# Substitutions in an antibody Fv against a Streptomyces ATPase

The target is an ATPase from Streptomyces, possibly a single domain of it: MTDHTQQPVTITSFGYGHAPAPEATAVYDVRAHFRDPHVDPALRHQTAESPDVFATVMNTPGVAALVDCIVHTVFSYRAGPTPAPITIAIGCVGGRHRSAAIAIRVAQILAGAQMPATLEHRDIARPVIARPETSTGDTAPATAAGGR

The starting Fv, with each chain numbered sequentially, is: VH: EVQLQESGPSLVKPSQTLSLTCSVTGDSITSAFWSWIRKFPGNKLEYMGYIMSNGITFYHPSLKSRISITRDTSKNQYYLQLNSVTTEDTATYYCARYDLDYWGQGTSVTVSS VL: DIVLTQSPATLSVTPGDSVSLSCRASQSVQHSLHWYQQKSHESPRLLIKYVSGRASGIPSRFSGSGSGTDFTLSINSVETEDFGMYFCQQDFKDPHTFGGGTKLEIK

Predicted complex (target, then binder):
Amino acid sequence: MTDHTQQPVTITSFGYGHAPAPEATAVYDVRAHFRDPHVDPALRHQTAESPDVFATVMNTPGVAALVDCIVHTVFSYRAGPTPAPITIAIGCVGGRHRSAAIAIRVAQILAGAQMPATLEHRDIARPVIARPETSTGDTAPATAAGGR
Amino acid sequence: EVQLQESGPSLVKPSQTLSLTCSVTGDSITSAFWSWIRKFPGNKLEYMGYIMSNGITFYHPSLKSRISITRDTSKNQYYLQLNSVTTEDTATYYCARYDLDYWGQGTSVTVSS
Amino acid sequence: DIVLTQSPATLSVTPGDSVSLSCRASQSVQHSLHWYQQKSHESPRLLIKYVSGRASGIPSRFSGSGSGTDFTLSINSVETEDFGMYFCQQDFKDPHTFGGGTKLEIK
């Protein structure tokens, strides 16, 4: 028996600093709670496709649990009685690090659970969003959009 | 801190069913995925399968006809059944969280007449 | 199944030596390659998650590198508590698999 009636699943990473969240079945904002104060500033210009960036994000406290929650969300929508496309959008400030790494891992888990998803990175190739003289966390959290 | 503890028999006869329990404390079993792994004599590790938070399971293809992983959320426990065991199922059995960051102490099981 | 081949099978060293342990995957696992230590009569212990991310409490003398199919665990200045088995593991694709292990022993 094939997965004959299943609609596509799409996992999209994006950056709030580049454009509003895309329309999606669910949107996860990972800007505020998953800053790693020990992150190497040299990683700023890499993307989640590098092992060091991916490891940094996935080893951030709470991220693995959030990944599991996102996977559960997809299963919940798929279990519904009416088929429809399932789109999950995951956003951080730049769309290069946190949101992209989380999206990659969610897609890996879904593929292992026989529910392959299309993985899209809306903003991963866009320029790093510059902040004057910052080398660590958010230097102006009260006046800027949260997230990194 | 999450802690896992295996329990069950240390000796099982060939053709019988091996049944093991993993008791989890420090986390709800519905908040994560949970795995069974075994280590054979000679230090070979085999990933046997896992149960997702929604109850969906994955089993190693070589075990698919004989293995069952189940859970009881009210006891915060999950279980391994392995049917029709042979001496080749002699191993140390571990329960572990899906990401393999927390492991039980392991329980040694010998399959022998 | 993705086969992980570890080499060497046994590595005999004197405390203070620096060593590298190899793990080669039969197909790309991207960055979903992890390292575990297992001492006699103990459970496996997570050392490195996602190629290079040291787990909490793991000394800085342990480091990981590699990508795709070729991965290395490095131990700078081996200490007496480091002797035991080392396994690589992939969770990129089901079934998840382990390497055959490298035994690190005192020379």
């Amino acid at each position: 028996m094939t997965d004959h009636t299943q609609q596509p699943v799409t996992i999209t990473s994006f950056g709030y600093g580049h454009a509003p969240a895309p329309e999606a079945t669910a949107v996860y904002d990972v800007r505020a709670h998953f800053r790693d104060p020990h992150v190497d500033p040299a990683l700023r210009h890499q993307t989640a496709e590098s092992p060091d960036v991916f490891a940094t994000v996935m080893n951030t406290p709470g991220v693995a649990a959030l990944v599991d929650c996102i996977v559960h969300t997809v299963f919940s929508y798929r279990a519904g009685p009416t088929p429809a496309p399932i789109t999950i959008a995951i956003g951080c400030v730049g769309g290069r690090h946190r949101s992209a790494a989380i999206a990659i891992r969610v897609a890996q888990i879904l593929a292992g659970a026989q529910m392959p998803a299309t993985l899209e990175h809306r903003d991963i190739a866009r320029p790093v969003i510059a902040r004057p003289e910052t080398s660590t966390g958010d230097t102006a959290p009260a006046t800027a959009a949260g997230g990194r | 801190e999450v802690q896992l503890q295996e329990s069950g028999p240390s000796l099982v006869k060939p053709s019988q069913t091996l049944s093991l329990t993993c008791s989890v404390t420090g986390d709800s079993i519905t908040s994560a995925f949970w795995s069974w792994i075994r280590k054979f004599p000679g230090n070979k590790l085999e990933y046997m399968g896992y149960i997702m938070s929604n109850g969906i399971t994955f089993y190693h293809p070589s075990l698919k006809s004989r293995i069952s992983i189940t859970r009881d959320t009210s006891k915060n426990q999950y279980y391994l059944q392995l049917n029709s065991v042979t001496t080749e199922d002699t191993a140390t059995y571990y329960c572990a969280r899906y990401d393999l960051d927390y492991w039980g102490q392991g329980t040694s099981v010998t399959v022998s007449s | 199944d993705i086969v992980l081949t570890q080499s060497p099978a046994t590595l005999s060293v004197t405390p203070g030596d620096s060593v590298s342990l190899s793990c080669r995957a039969s197909q790309s696992v991207q960055h979903s390659l992890h390292w575990y230590q297992q001492k006699s009569h103990e459970s496996p212990r997570l050392l490195i998650k996602y190629v290079s991310g040291r787990a909490s409490g793991i000394p800085s003398r342990f480091s990981g590198s590699g990508s795709g199919t070729d991965f290395t665990l490095s131990i700078n200045s081996v200490e007496t508590e480091d002797f035991g088995m080392y396994f690589c593991q992939q969770d990129f694709k089901d079934p998840h698999t382990f390497g055959g292990g490298t035994k690190l022993e005192i020379k």

All structures and binding outcomes here come from computational prediction, and none is measured experimentally.

## L:Asp94Arg

Asp94 of the light chain (prefixed L:, with H: for heavy and no prefix for the target) sits in CDR-L3 against Gly112. What happens when it becomes arginine?

The substitution is predicted to be strongly deleterious, and the Fv can no longer be placed reliably on the target. A long, positive side chain may be hard to accommodate so near the target's backbone.

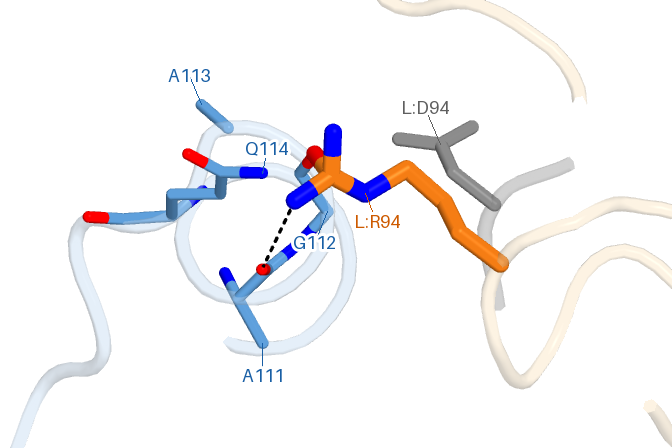
L:Asp94Arg beside Ala111, Gly112, Ala113 and Gln114, with the old side chain gray, the new one orange and target residues blue. The close-ups each come from a single predicted structure, whose polar contacts are dashed; the text goes by what most predictions agree on, which may be fewer bonds.

## H:Ser31Lys

H:Ser31, in CDR-H1, only grazes Asp68. How does lysine fare next to this acid?

The variant ranks worse. Lysine also just brushes Asp68 and forms no salt bridge, so the opposite charges go unpaired. The contacts do not explain the decline.

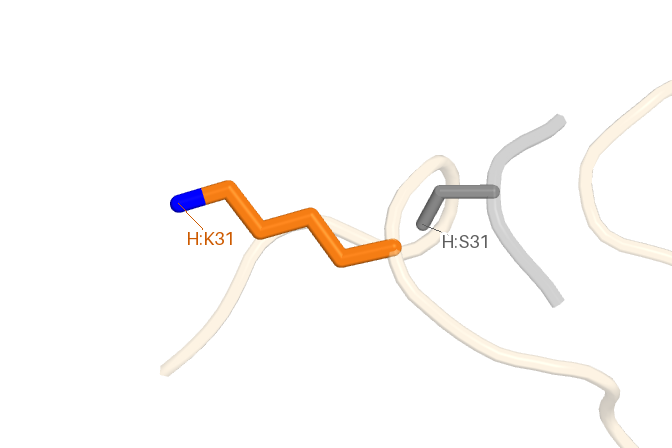
H:Ser31Lys, with no target residue near enough to be drawn.

## H:Tyr98Leu

H:Tyr98, in CDR-H3, makes slight contact with Arg105 and Ile109. What does leucine do in its place?

Predicted affinity is much lower, with no dependable binding arrangement. The tyrosine may matter more than its contacts suggest, perhaps because its ring supports the short loop or fills space between the chains.

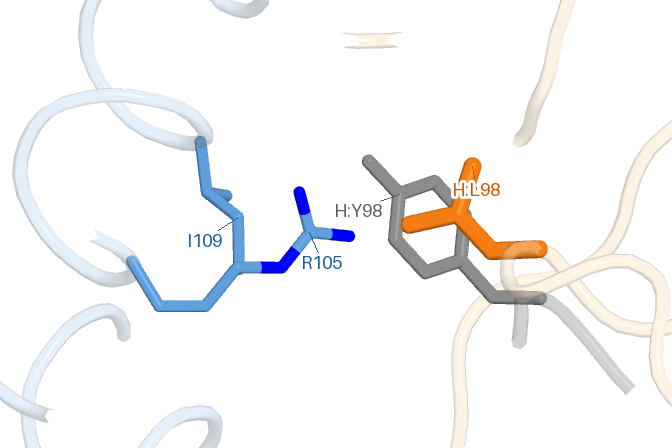
H:Tyr98Leu near Arg105 and Ile109.

## L:Ser52Asn, L:Gly53Val and L:Asp94Ser

In CDR-L2, L:Ser52 hydrogen-bonds to Asp52 and L:Gly53 skims Ala55 and Asn59, while L:Asp94 rests on Gly112. What follows from replacing them together with asparagine, valine and serine?

The variant ranks far worse, and its placement is uncertain. A disturbed hydrogen bond or crowding in CDR-L2 could be responsible, but this variant cannot separate the three substitutions.

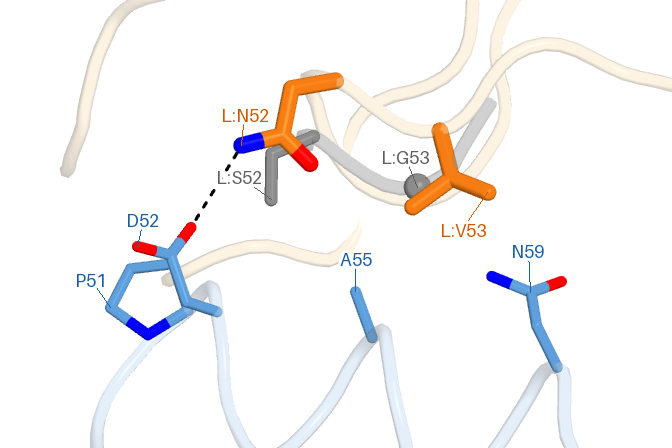
L:Ser52Asn and L:Gly53Val with Pro51, Asp52, Ala55 and Asn59.

## L:Ser32Leu

L:Ser32, in CDR-L1, hydrogen-bonds to Gln108. How does the interface respond to leucine?

The modelled interaction gets much weaker, leaving no trustworthy complex. Leucine has no hydroxyl to make that bond, and it probably pushes nonpolar bulk into a small polar site.

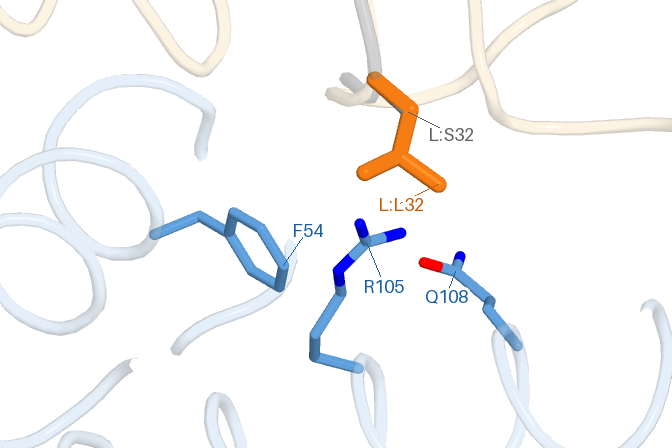
L:Ser32Leu among Phe54, Arg105 and Gln108.

## H:Ser53Thr

H:Ser53, in CDR-H2, lies against His72 and hydrogen-bonds to it. What difference does threonine's extra methyl group make?

It is predicted to be deleterious. Both the bond and the packing remain, so no lost contact accounts for this. The branched side chain may fit less comfortably in limited space.

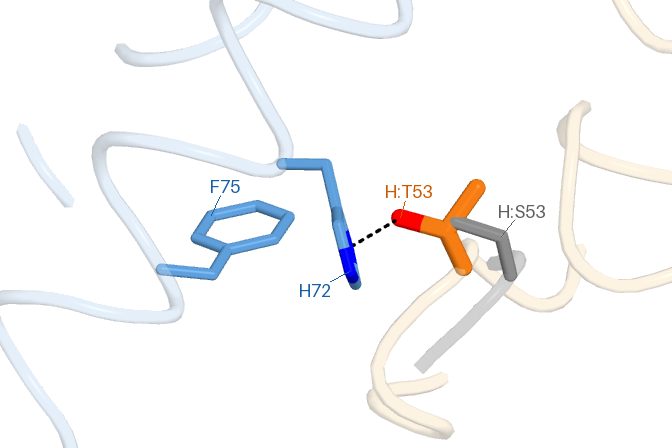
H:Ser53Thr beside His72 and Phe75.

## H:Ser53Gly

What if the same serine, with its bond and packing at His72, is reduced to glycine?

Predicted affinity is higher, and this variant becomes the parent sequence. Glycine hydrogen-bonds to His72 through its backbone, making the hydroxyl dispensable. Together with the threonine result, this suggests that the loop benefits from a close, unobstructed approach to the histidine.

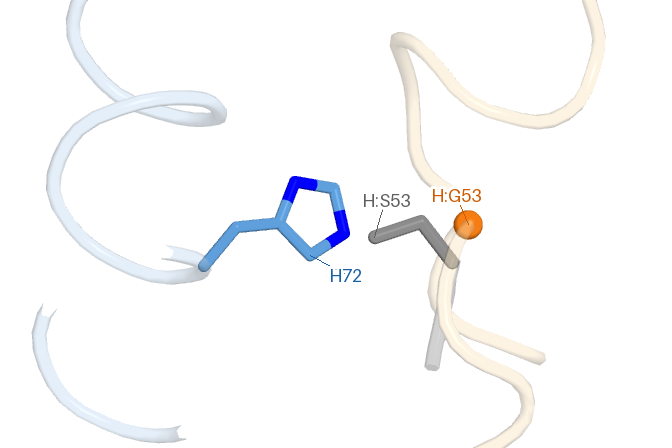
H:Ser53Gly next to His72.

## H:Tyr50Glu

H:Tyr50, in CDR-H2, has only marginal contact with Ala113. What is the effect of glutamate here?

The variant ranks far below the parent sequence and has no well-defined position on the target. So slight a contact explains little. The ring may support neighbouring binder residues, and a charge could be costly in a partly buried spot.

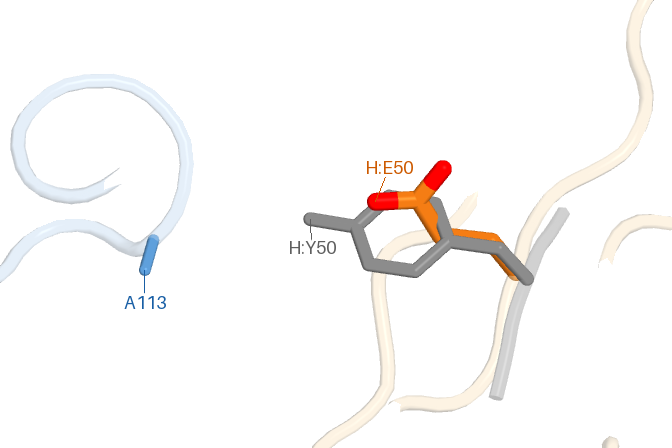
H:Tyr50Glu near Ala113.

## L:Gly53Val

L:Gly53 lightly touches Ala55 and Asn59. How does valine fare when it is the only substitution?

It is predicted to be strongly deleterious, with no reliable docking. Valine may crowd the target helix or strain a turn that needs glycine. It could therefore account for the earlier triple variant's result, though that does not clear the other two substitutions.

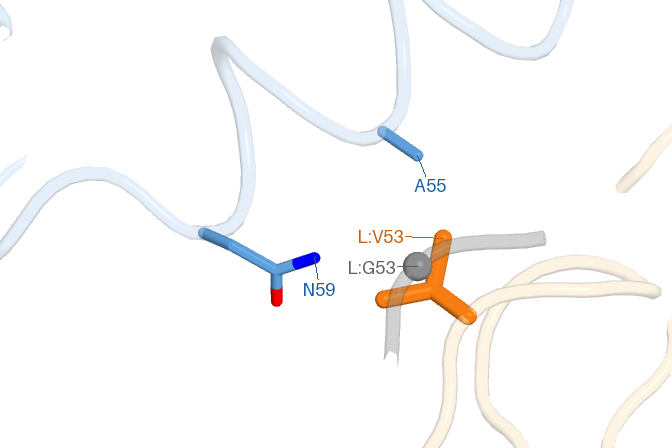
L:Gly53Val facing Ala55 and Asn59.

## L:Gly53Glu

Glutamate is flexible, charged and unbranched near the backbone. What happens when it replaces this glycine beside Ala55 and Asn59?

Predicted affinity is again much lower, and the complex is poorly defined. Two very different side chains give the same result, which points to limited room or a need for glycine's backbone freedom.

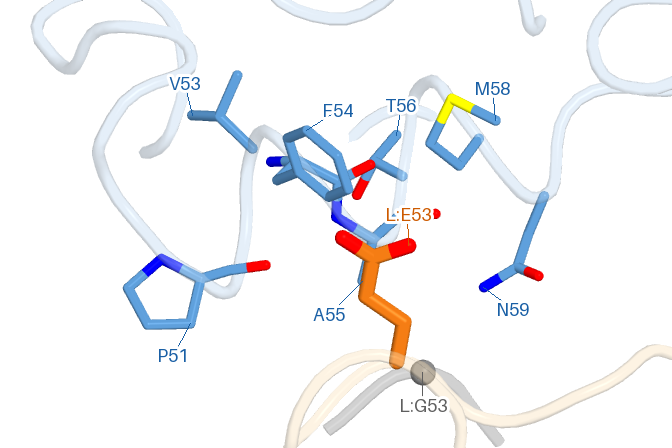
L:Gly53Glu overlaid on the parent's pose, with Pro51, Val53, Phe54, Ala55, Thr56, Met58 and Asn59.

## H:Ser31Leu, L:Gln30Glu and L:Asp94Ser

In the parent sequence, H:Ser31 brushes Asp68 and His72, L:Gln30 of CDR-L1 hydrogen-bonds to Gln108, and L:Asp94 lies against Gly112. How do leucine, glutamate and serine perform together at these respective positions?

The modelled interaction gets stronger, and all three enter the parent sequence. H:Leu31 still only brushes its neighbours, and L:Glu30 gives up the bond to Gln108, keeping a faint contact. L:Ser94 hydrogen-bonds to the backbone of Gly112, while H:Met52 gains packing on His72.

A small hydroxyl side chain plausibly suits that backbone better than aspartate or arginine does, but no substitution can be credited individually.

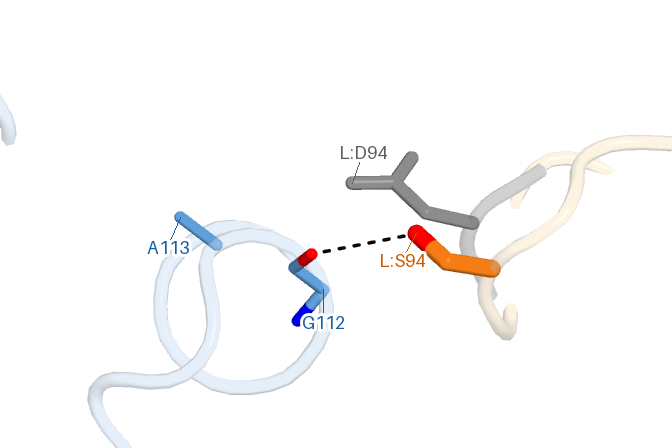
L:Asp94Ser beside Gly112 and Ala113.

## H:Gly53Tyr, H:Tyr98Ala and L:Lys49Arg

H:Gly53 bonds to His72 through its backbone, H:Tyr98 now packs against Ile109, and the framework residue L:Lys49 grazes Ala55 and Asn59. What results from changing them to tyrosine, alanine and arginine?

The variant ranks far worse, and no convincing complex emerges. Bulk at H:53 and loss of the ring at H:98 are both plausible causes, given the earlier variants there. Neither is isolated, and the arginine's effect is unknown.

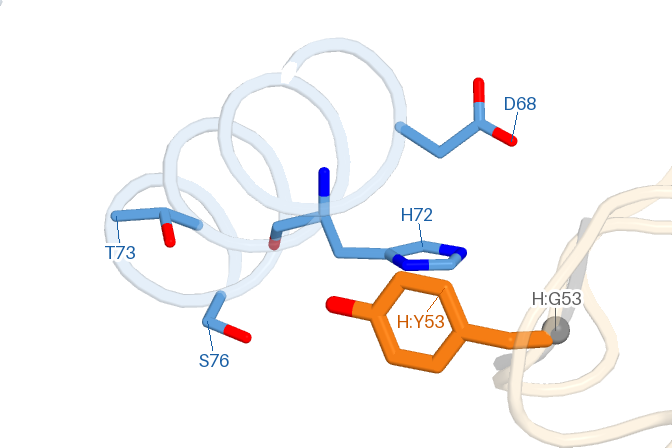
H:Gly53Tyr overlaid on the parent's pose, with Asp68, His72, Thr73 and Ser76.

## H:Phe58Tyr

H:Phe58, in CDR-H2, packs against Phe75 and Ala113. What does adding a hydroxyl to its ring do?

The substitution is predicted to be roughly neutral, and the parent sequence keeps phenylalanine. Tyrosine loses that packing and merely skims Gly112, while H:Met52 loses its packing on His72. The unchanged standing suggests that these particular contacts are not decisive.

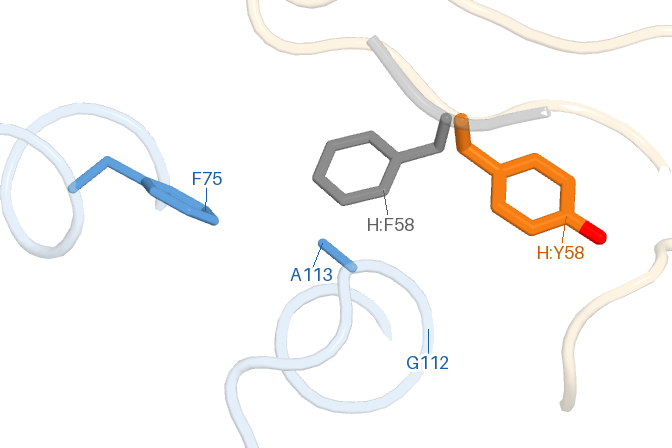
H:Phe58Tyr near Phe75, Gly112 and Ala113.

## H:Gly53His

Histidine can both stack and hydrogen-bond. How does it fare in place of H:Gly53, whose backbone bonds to His72?

The modelled interaction gets much weaker, and the Fv's position becomes uncertain. The ring probably obstructs the approach to His72. This fits the whole series, in which glycine outranks serine, threonine trails serine, and both ring-bearing variants fall far behind their parent.

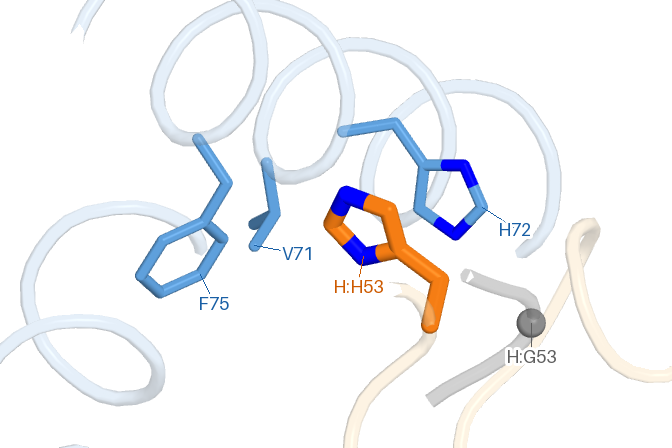
H:Gly53His with Val71, His72 and Phe75.

## H:Ala32Arg

H:Ala32, in CDR-H1, makes only glancing contact with Asp68 and His72. What does arginine bring to this position?

The substitution is predicted to be beneficial and is kept. Arginine packs against Ala65 and forms a salt bridge with Asp68, the pairing that lysine at H:31 does not achieve. Its charge may also offset repulsion between Asp68 and the nearby H:Asp99.

Elsewhere, L:Lys49 gains packing and a backbone hydrogen bond with Asn59. Packing is lost between H:Phe33 and Ile109, H:Met52 and His72, and L:Tyr50 and Arg105, but the gains apparently outweigh these losses.

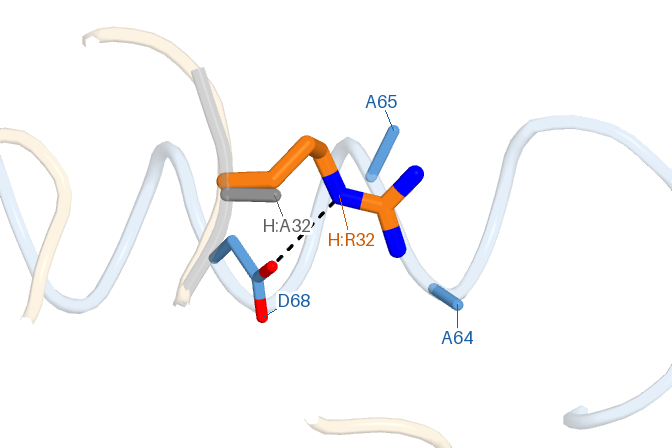
H:Ala32Arg with Ala64, Ala65 and Asp68.

## The resulting design

The best design overall carries H:Ser31Leu, H:Ala32Arg, H:Ser53Gly, L:Gln30Glu and L:Asp94Ser. It ranks far better than the start, and its interface is predicted with confidence.

Its sequences are: VH: EVQLQESGPSLVKPSQTLSLTCSVTGDSITLRFWSWIRKFPGNKLEYMGYIMGNGITFYHPSLKSRISITRDTSKNQYYLQLNSVTTEDTATYYCARYDLDYWGQGTSVTVSS VL: DIVLTQSPATLSVTPGDSVSLSCRASQSVEHSLHWYQQKSHESPRLLIKYVSGRASGIPSRFSGSGSGTDFTLSINSVETEDFGMYFCQQDFKSPHTFGGGTKLEIK

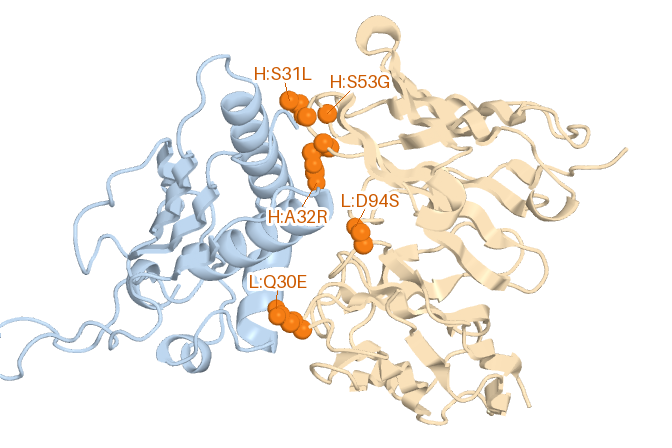
The whole final complex, with the target pale blue, the binder pale orange and side chains that differ from the start as orange spheres.

## What this target wants from a binder

On the heavy chain, the predictions favor arginine at H:32 to pair with Asp68, and glycine at H:53 to bring the backbone up to His72. Aromatic and nonpolar residues cover the surrounding surface: H:Phe33, H:Met52 and H:Ile56 around Val71, His72 and Phe75, H:Tyr98 on Ile109, and H:Phe58 on Ala113, where tyrosine does about as well.

On the light chain, they favor small residues: serine at L:32 for Gln108, glycine at L:53 and, less certainly, serine at L:52 for Asp52 and at L:94 near Gly112. L:His31 and L:Tyr50 cover the region from Glu49 to Met58, L:Tyr50 and L:Asp91 bond to Arg105, and L:Phe92 packs on Gln108. These last four binder residues are never varied, so their importance is inferred from contacts alone.

The predictions disfavor added bulk at H:53, L:32 and L:53, arginine at L:94, lysine at H:31, and the tested replacements of H:Tyr50 and H:Tyr98. A lightly contacting residue is not necessarily free to change, and an added charge looks most useful where it actually reaches its partner.